Client: What surface does this nanobody cover on its target, a DUF5318 domain-containing protein from Corynebacterium?

The target is: MQRKVMRADGVLGYTREAIVPIVTGVSWTETRNHQLDRQRLLAEYRRGDISSEELRQSSRRLIDAADFHGEPQDRPCPLCGKRTLKNVIWIFGDNLGKIAGTARSRREVEALAETYGDITAHIVEVCVHCRWNVLLREMLVRVGSGTSKPRVEEK

The starting binder is: QVQLVESGGGMVQPGGSLRLSCAASGFIFRYTFMSWVRRAPGKGPEWVSTILQDGSGAYYADSVKGRFTISRDNAKNTLYLQMNSLKPEDTALYYCARANVVGVNVDQLSHWGQGTQVTVSS

Backbone model:
């Protein structure tokens, strides 16, 4: 099953093996993965080193963004157990001015990247019920350059 | 309760350096994104820098890139801002702030300190 694949260097494709610019597309490249941080935080919570109150710190704006722009997840919230998790794309970049620090749909992020250049996108897991949140991944969103499709050795 | 206490401000000549500190308590510092924000005379708040919870990444406003360095010591629950090559336009009240997510916008900041004044003048 084909999934969207992003690269840190702005080339559409898989990891370092994809080496050519994309002429017409916007690429999403994972630059940091925070899943181990998430696992460690939850382990500390489960053994009682961290209270649930300390983890339920989403701002009203983050909750509102998750309600309007969030992509529902089919796994339960690790704190409250309800199926209220959303993934929110939160963007920033030097060229975004006042747009930086806002939540956007994937399509909006791609359109903004075409207009403004490179965007750093944070994929944030938010529970809209109990206000849990954690950063899952950082992505670089970049308009491809050059005149050809990726030159991949194999598919 | 959450407390953020900034220090290290003062007067300095253009081209000089200062190091700001922020002592944090009342929350899990090592799992929290931390930011510096400043308010210059006659202006609204301006985001300066944000650092990831483990210090593995940092982000800066264009106006301070290359001159300022954000850092943290999670063992001491302390956030820092090293400010080099200071300019008169860096004059502002500098706030330490915690963020729910890596924010480049002051609207993403949930708690602020009282600020420490930095004045850059001859």
């Amino acid at each position: 099953m084909q999934r969207k694949v992003m690269r840190a260097d702005g080339v559409l494709g898989y990891t370092r093996e994809a080496i050519v610019p994309i002429v017409t597309g916007v690429s999403w490249t994972e630059t940091r993965n925070h899943q181990l941080d998430r696992q460690r935080l939850l382990a500390e919570y489960r053994r009682g080193d961290i209270s649930s109150e300390e983890l339920r710190q989403s701002s009203r704006r983050l909750i509102d963004a998750a309600d309007f722009h969030g992509e529902p997840q089919d796994r339960p919230c690790p704190l409250c157990g309800k199926r209220t998790l959303k993934n929110v794309i939160w963007i920033f970049g030097d060229n975004l001015g006042k747009i930086a620090g806002t939540a956007r749909s994937r399509r909006e992020v791609e359109a903004l990247a075409e207009t403004y250049g490179d965007i750093t996108a944070h994929i944030v897991e938010v529970c809209v019920h109990c206000r849990w949140n954690v950063l899952l991944r950082e992505m670089l969103v970049r308009v491809g350059s050059g005149t050809s499709k990726p030159r991949v050795e194999e598919k | 309760q959450v407390q953020l206490v900034e220090s290290g401000g003062g007067m300095v000549q253009p081209g000089g350096s200062l190091r700001l500190s922020c002592a944090a308590s009342g929350f899990i510092f090592r799992y929290t994104f931390m930011s510096w924000v400043r308010r210059a005379p006659g202006k609204g708040p301006e985001w300066v820098s944000t650092i990831l919870q483990d210090g593995s990444g940092a982000y800066y406003a264009d106006s301070v890139k290359g001159r300022f360095t954000i850092s943290r010591d999670n063992a001491k629950n302390t956030l820092y801002l090293q400010m080099n090559s200071l300019k008169p336009e860096d004059t502002a009240l500098y706030y330490c702030a915690r963020a729910n997510v890596v924010g480049v916008n002051v609207d993403q900041l949930s708690h602020w300190g009282q600020g420490t004044q930095v004045t850059v003048s001859s």

Consultant: The modelled site spans helices, strands and loops, with both charged and hydrophobic side chains. Every structure and binding verdict here comes from computation rather than measurement. Numbering is sequential along each chain, with no antibody scheme, and each round is compared with the baseline, the best design so far.

Client: Does the G57A variant, changed in CDR2, hold the target as well as the start does?

Consultant: Yes, about as well, by prediction. The start has no reliably modelled binding position, and in the variant Ala57 only grazes target Arg32. An extra methyl group seems to add little, so the baseline stays.

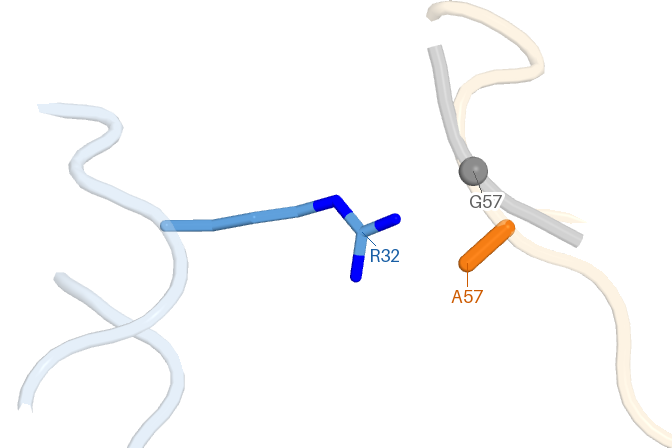
G57A beside target Arg32, with the old side chain gray, the new one orange and target residues blue. The close-ups each come from a single predicted structure, whose polar contacts are dashed; the text counts only contacts that most of the models share.

Client: Weaker or stronger: the binder with D107G in CDR3?

Consultant: Predicted weaker, so Asp107 stays. Glycine removes a negative charge and loosens the backbone, but neither version docks convincingly, so contacts cannot explain the decline.

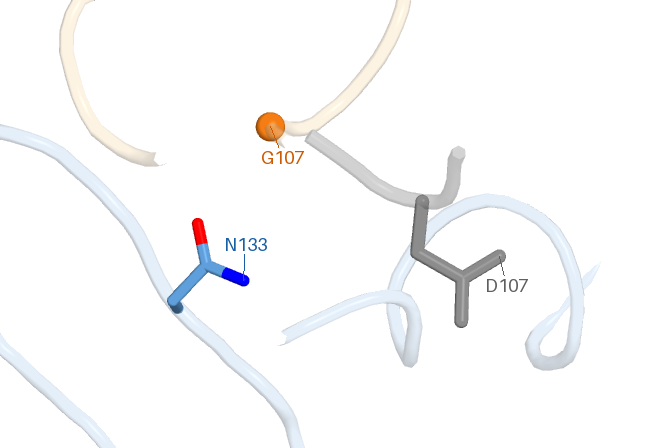
D107G near target Asn133, with the old binder laid onto the new pose.

Client: Might R30Q, in CDR1, be expected to bind more poorly?

Consultant: Yes, poorer binding is expected, and it is dropped. Glutamine is polar but uncharged, so arginine's positive charge may matter, though there is no dependable complex to confirm that.

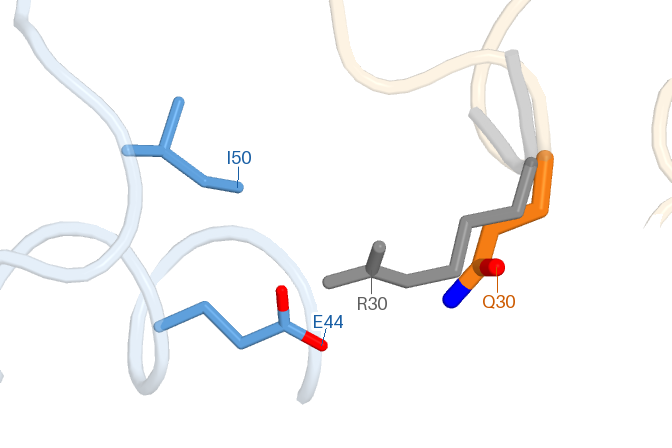
R30Q with target Glu44 and Ile50.

Client: If R30E went in instead, would the complex be more or less stable?

Consultant: Less stable, as modelled. This mutation reverses the charge, and again the binder's placement is too uncertain to identify a partner. Arg30 remains.

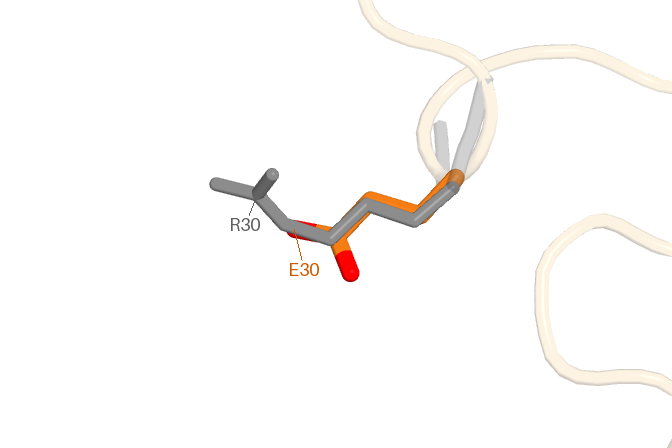
R30E, with the old binder laid onto the new pose and no target residue close enough to draw.

Client: Is N100R, in CDR3, a gain, a loss or neutral for binding?

Consultant: A predicted loss, so Asn100 is retained. A small amide becomes a long, positive side chain, but without a trustworthy pose the cause stays open.

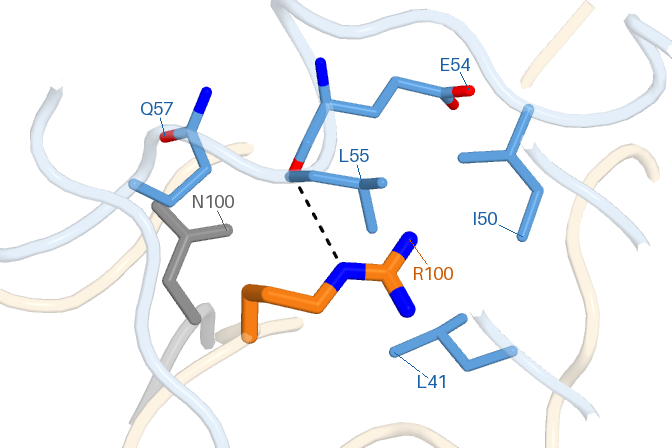
N100R near target Leu41, Ile50, Glu54, Leu55 and Gln57, with the old binder laid onto the new pose.

Client: If we introduce N105H in CDR3, should we expect improvement?

Consultant: Yes, improvement is expected, and this becomes the baseline. The previously unsettled binder now takes a defined position, with His105 resting against target Arg61 and Gly101 and hydrogen-bonding to the backbone of target Ala100. The ring plausibly offers more packing surface than asparagine while remaining able to form polar bonds.

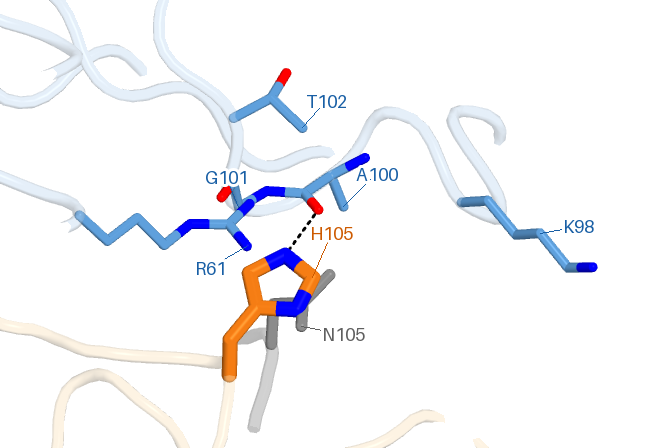
N105H with target Arg61, Lys98, Ala100, Gly101 and Thr102.

Client: On this baseline, does the R30E variant still hold on as well?

Consultant: No, it is predicted to hold far less well, and is set aside. Binder Arg30 forms a salt bridge with Glu44 on a target helix. Glutamate would turn that attraction into repulsion, which may be why the variant has no clear docking position.

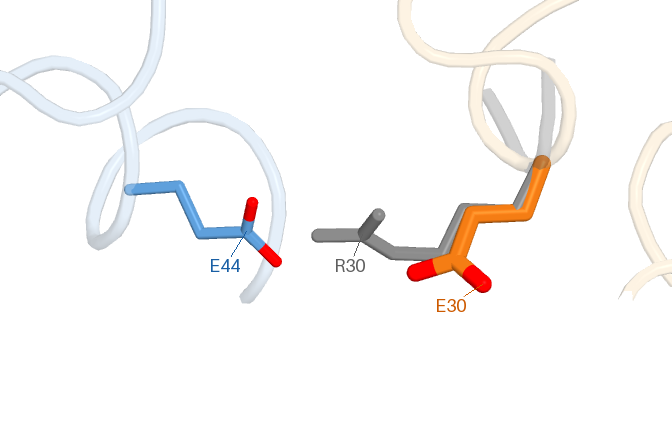
R30E beside target Glu44, with the variant laid onto the earlier design's pose.

Client: Weaker or stronger with R98Y in CDR3?

Consultant: Weaker, by prediction, so Arg98 stays. The arginine only brushes target Gln57, yet with tyrosine the binder cannot be placed reliably. So light a contact does not explain the result.

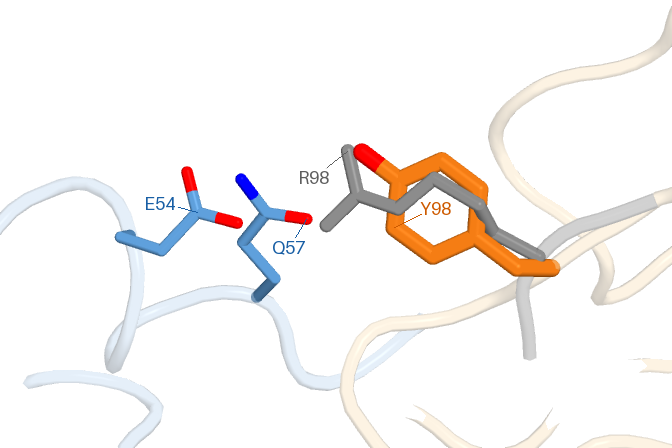
R98Y near target Glu54 and Gln57, with the variant laid onto the earlier design's pose.

Client: Might D107K, also in CDR3, bind more poorly?

Consultant: Yes, poorer binding is expected, and the baseline stands. Binder Asp107 makes a salt bridge with target Arg61, whereas the lysine variant finds no dependable pose. Setting a positive charge against that arginine is a likely cause.

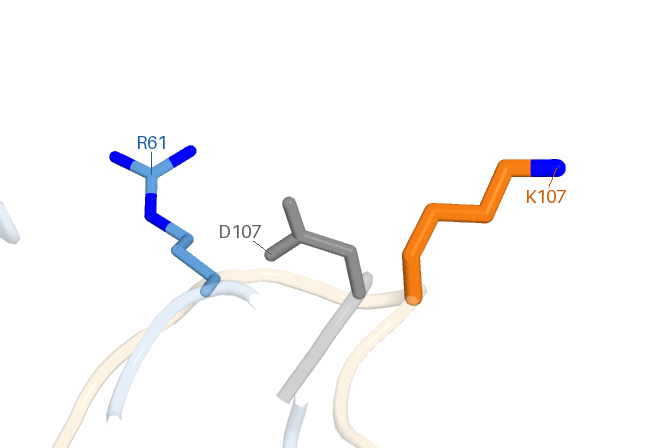
D107K beside target Arg61, with the variant laid onto the earlier design's pose.

Client: If G57R went into CDR2, would the complex be more or less stable?

Consultant: More stable, as computed, and the mutation is carried forward. Binder Gly57 hardly meets target Arg32, while Arg57 lies against Glu138 on a target strand and forms a salt bridge with it. Arginine's reach and charge probably supply what alanine cannot. Nearby, target Arg32 gains a salt bridge with binder Asp54 and loses a backbone hydrogen bond with binder Ser56.

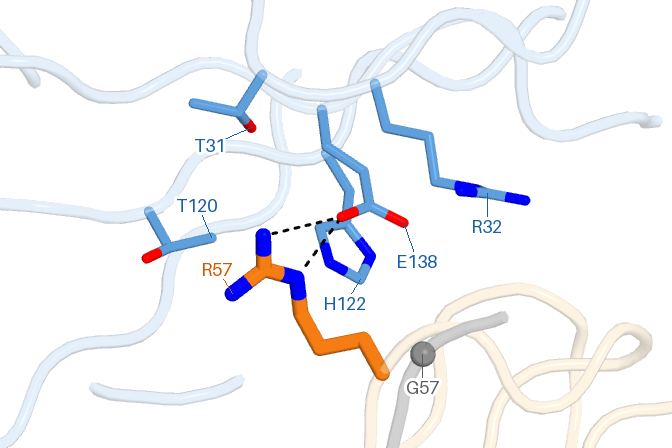
G57R with target Thr31, Arg32, Thr120, His122 and Glu138.

Client: How would you label Y59T in CDR2: gain, loss or neutral?

Consultant: A large predicted loss, so Tyr59 is kept. The tyrosine sits against Phe92 and His122 on the target's strands and hydrogen-bonds to that histidine. Threonine also has a hydroxyl, but presumably is too short to replace the ring's contacts, and the binder's position becomes uncertain.

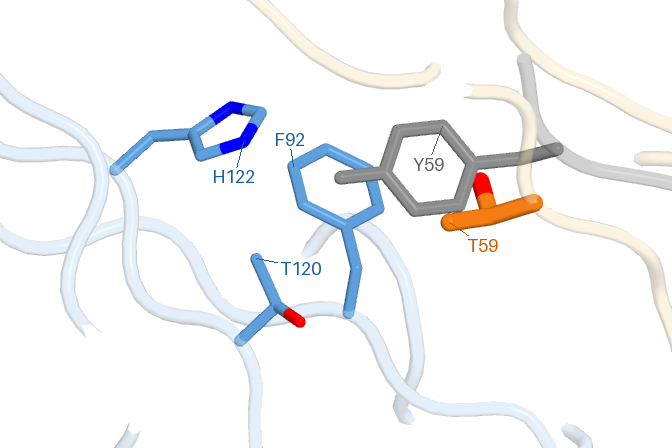
Y59T with target Phe92, Thr120 and His122.

Client: If we introduce I28D in CDR1, should the binder improve?

Consultant: No, expect a steep decline, which leaves the baseline unchanged. Binder Ile28 leans on target Ile50 and Glu54, and the aspartate variant has no convincing fit. Its negative charge would sit close to that glutamate, so repulsion is a reasonable inference.

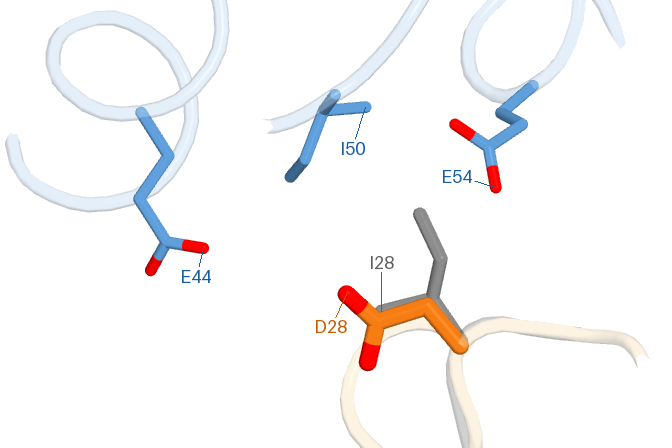
I28D near target Glu44, Ile50 and Glu54, with the variant laid onto the earlier design's pose.

Client: Does the Q53H variant, changed in CDR2, hold on as well as before?

Consultant: Yes, and even better, the prediction says, so it joins the baseline. Binder Gln53 only skims target His34, Asp37 and Leu135. His53 packs against that histidine and hydrogen-bonds to the aspartate, suggesting that a rigid polar ring fits here better than a flexible amide.

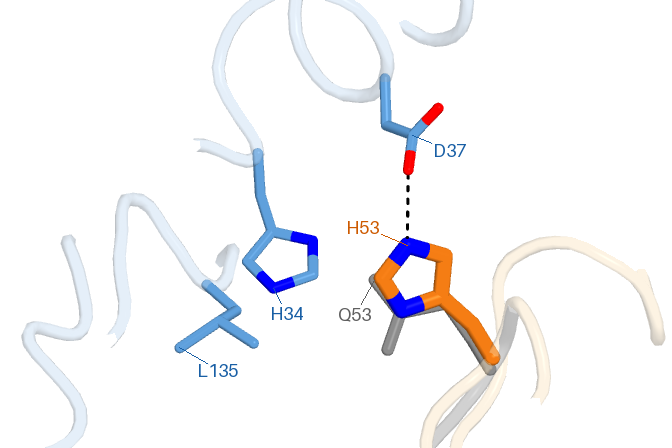
Q53H with target His34, Asp37 and Leu135.

Client: Weaker or stronger: the binder with I28T in CDR1?

Consultant: Much stronger, as predicted, and it is adopted. Thr28 keeps isoleucine's packing against target Ile50, and replaces simple contact with target Glu54 by hydrogen bonding, some of it involving backbone. Threonine is branched like isoleucine and polar without aspartate's charge, which seems to suit this mixed patch. Binder Val102 also gains packing against target Leu62, which may contribute.

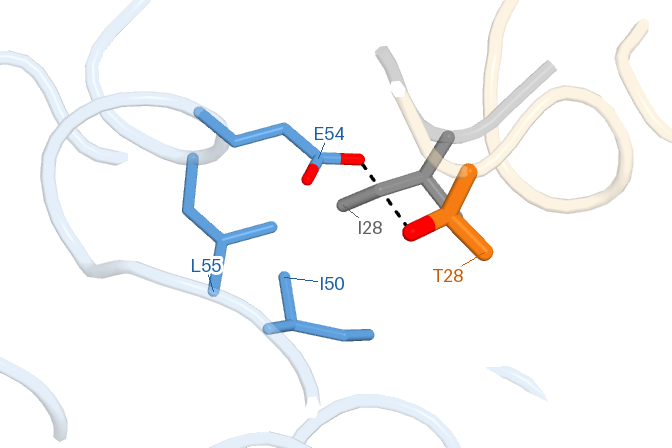
I28T with target Ile50, Glu54 and Leu55.

Client: Might Q108D, in CDR3, be expected to bind more poorly?

Consultant: No, it is predicted to bind better, and becomes the baseline. Like glutamine, Asp108 hydrogen-bonds to target Ser59 and rests against target Arg61, but it adds a salt bridge to that arginine. Meanwhile binder Asp107 loses its own bridge there, binder His105 loses a hydrogen bond to the backbone of target Gly101, and binder Arg57 picks up packing against target Glu138. Position 108 may be the better place for the acid, though several contacts shift together.

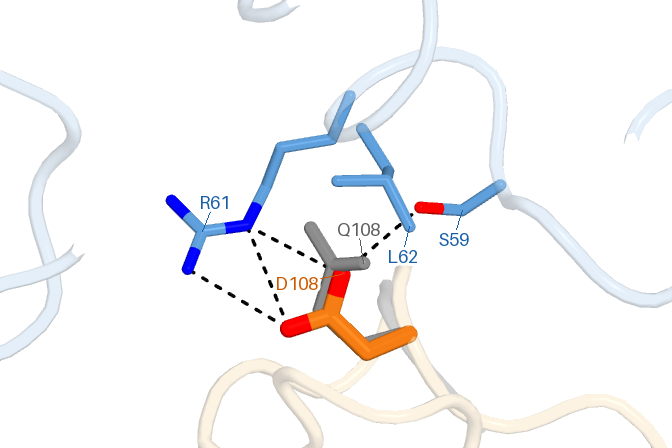
Q108D with target Ser59, Arg61 and Leu62.

Client: Which design ranks highest overall?

Consultant: The one combining N105H, G57R, Q53H, I28T and Q108D. It has a confidently modelled interface and is predicted to bind far better than the start.

Its sequence is: QVQLVESGGGMVQPGGSLRLSCAASGFTFRYTFMSWVRRAPGKGPEWVSTILHDGSRAYYADSVKGRFTISRDNAKNTLYLQMNSLKPEDTALYYCARANVVGVHVDDLSHWGQGTQVTVSS

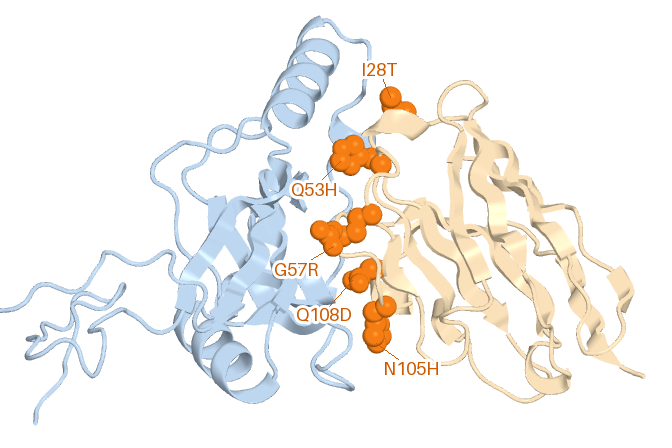
The whole final complex, with the target pale blue, the binder pale orange and side chains that differ from the start as orange spheres.

Client: So what does this target want from a binder?

Consultant: The predictions favor complementary charges: binder Arg30 facing target Glu44, binder Arg57 reaching target Glu138, and a CDR3 acid such as Asp108 beside target Arg61.

They also favor side chains that can both pack and form polar bonds. On the binder, that means a small, neutral threonine at 28, histidines at 53 and 105, and tyrosine at 59 against target Phe92 and His122. Binder Tyr31 covers the helical patch around target Leu41, while binder Phe33, Leu52, Val101, Val102 and Val104 supply hydrophobic contact with the target's strands, although no round tests those positions.

They disfavor acids at binder positions 28 and 30, glutamine at 30, lysine or glycine at 107, and shrinking Tyr59 to threonine. Binder Arg98 and Asn100, which both meet the target loop around Gln57 in the final model, also look worth keeping, though why their replacements fare worse is less clear.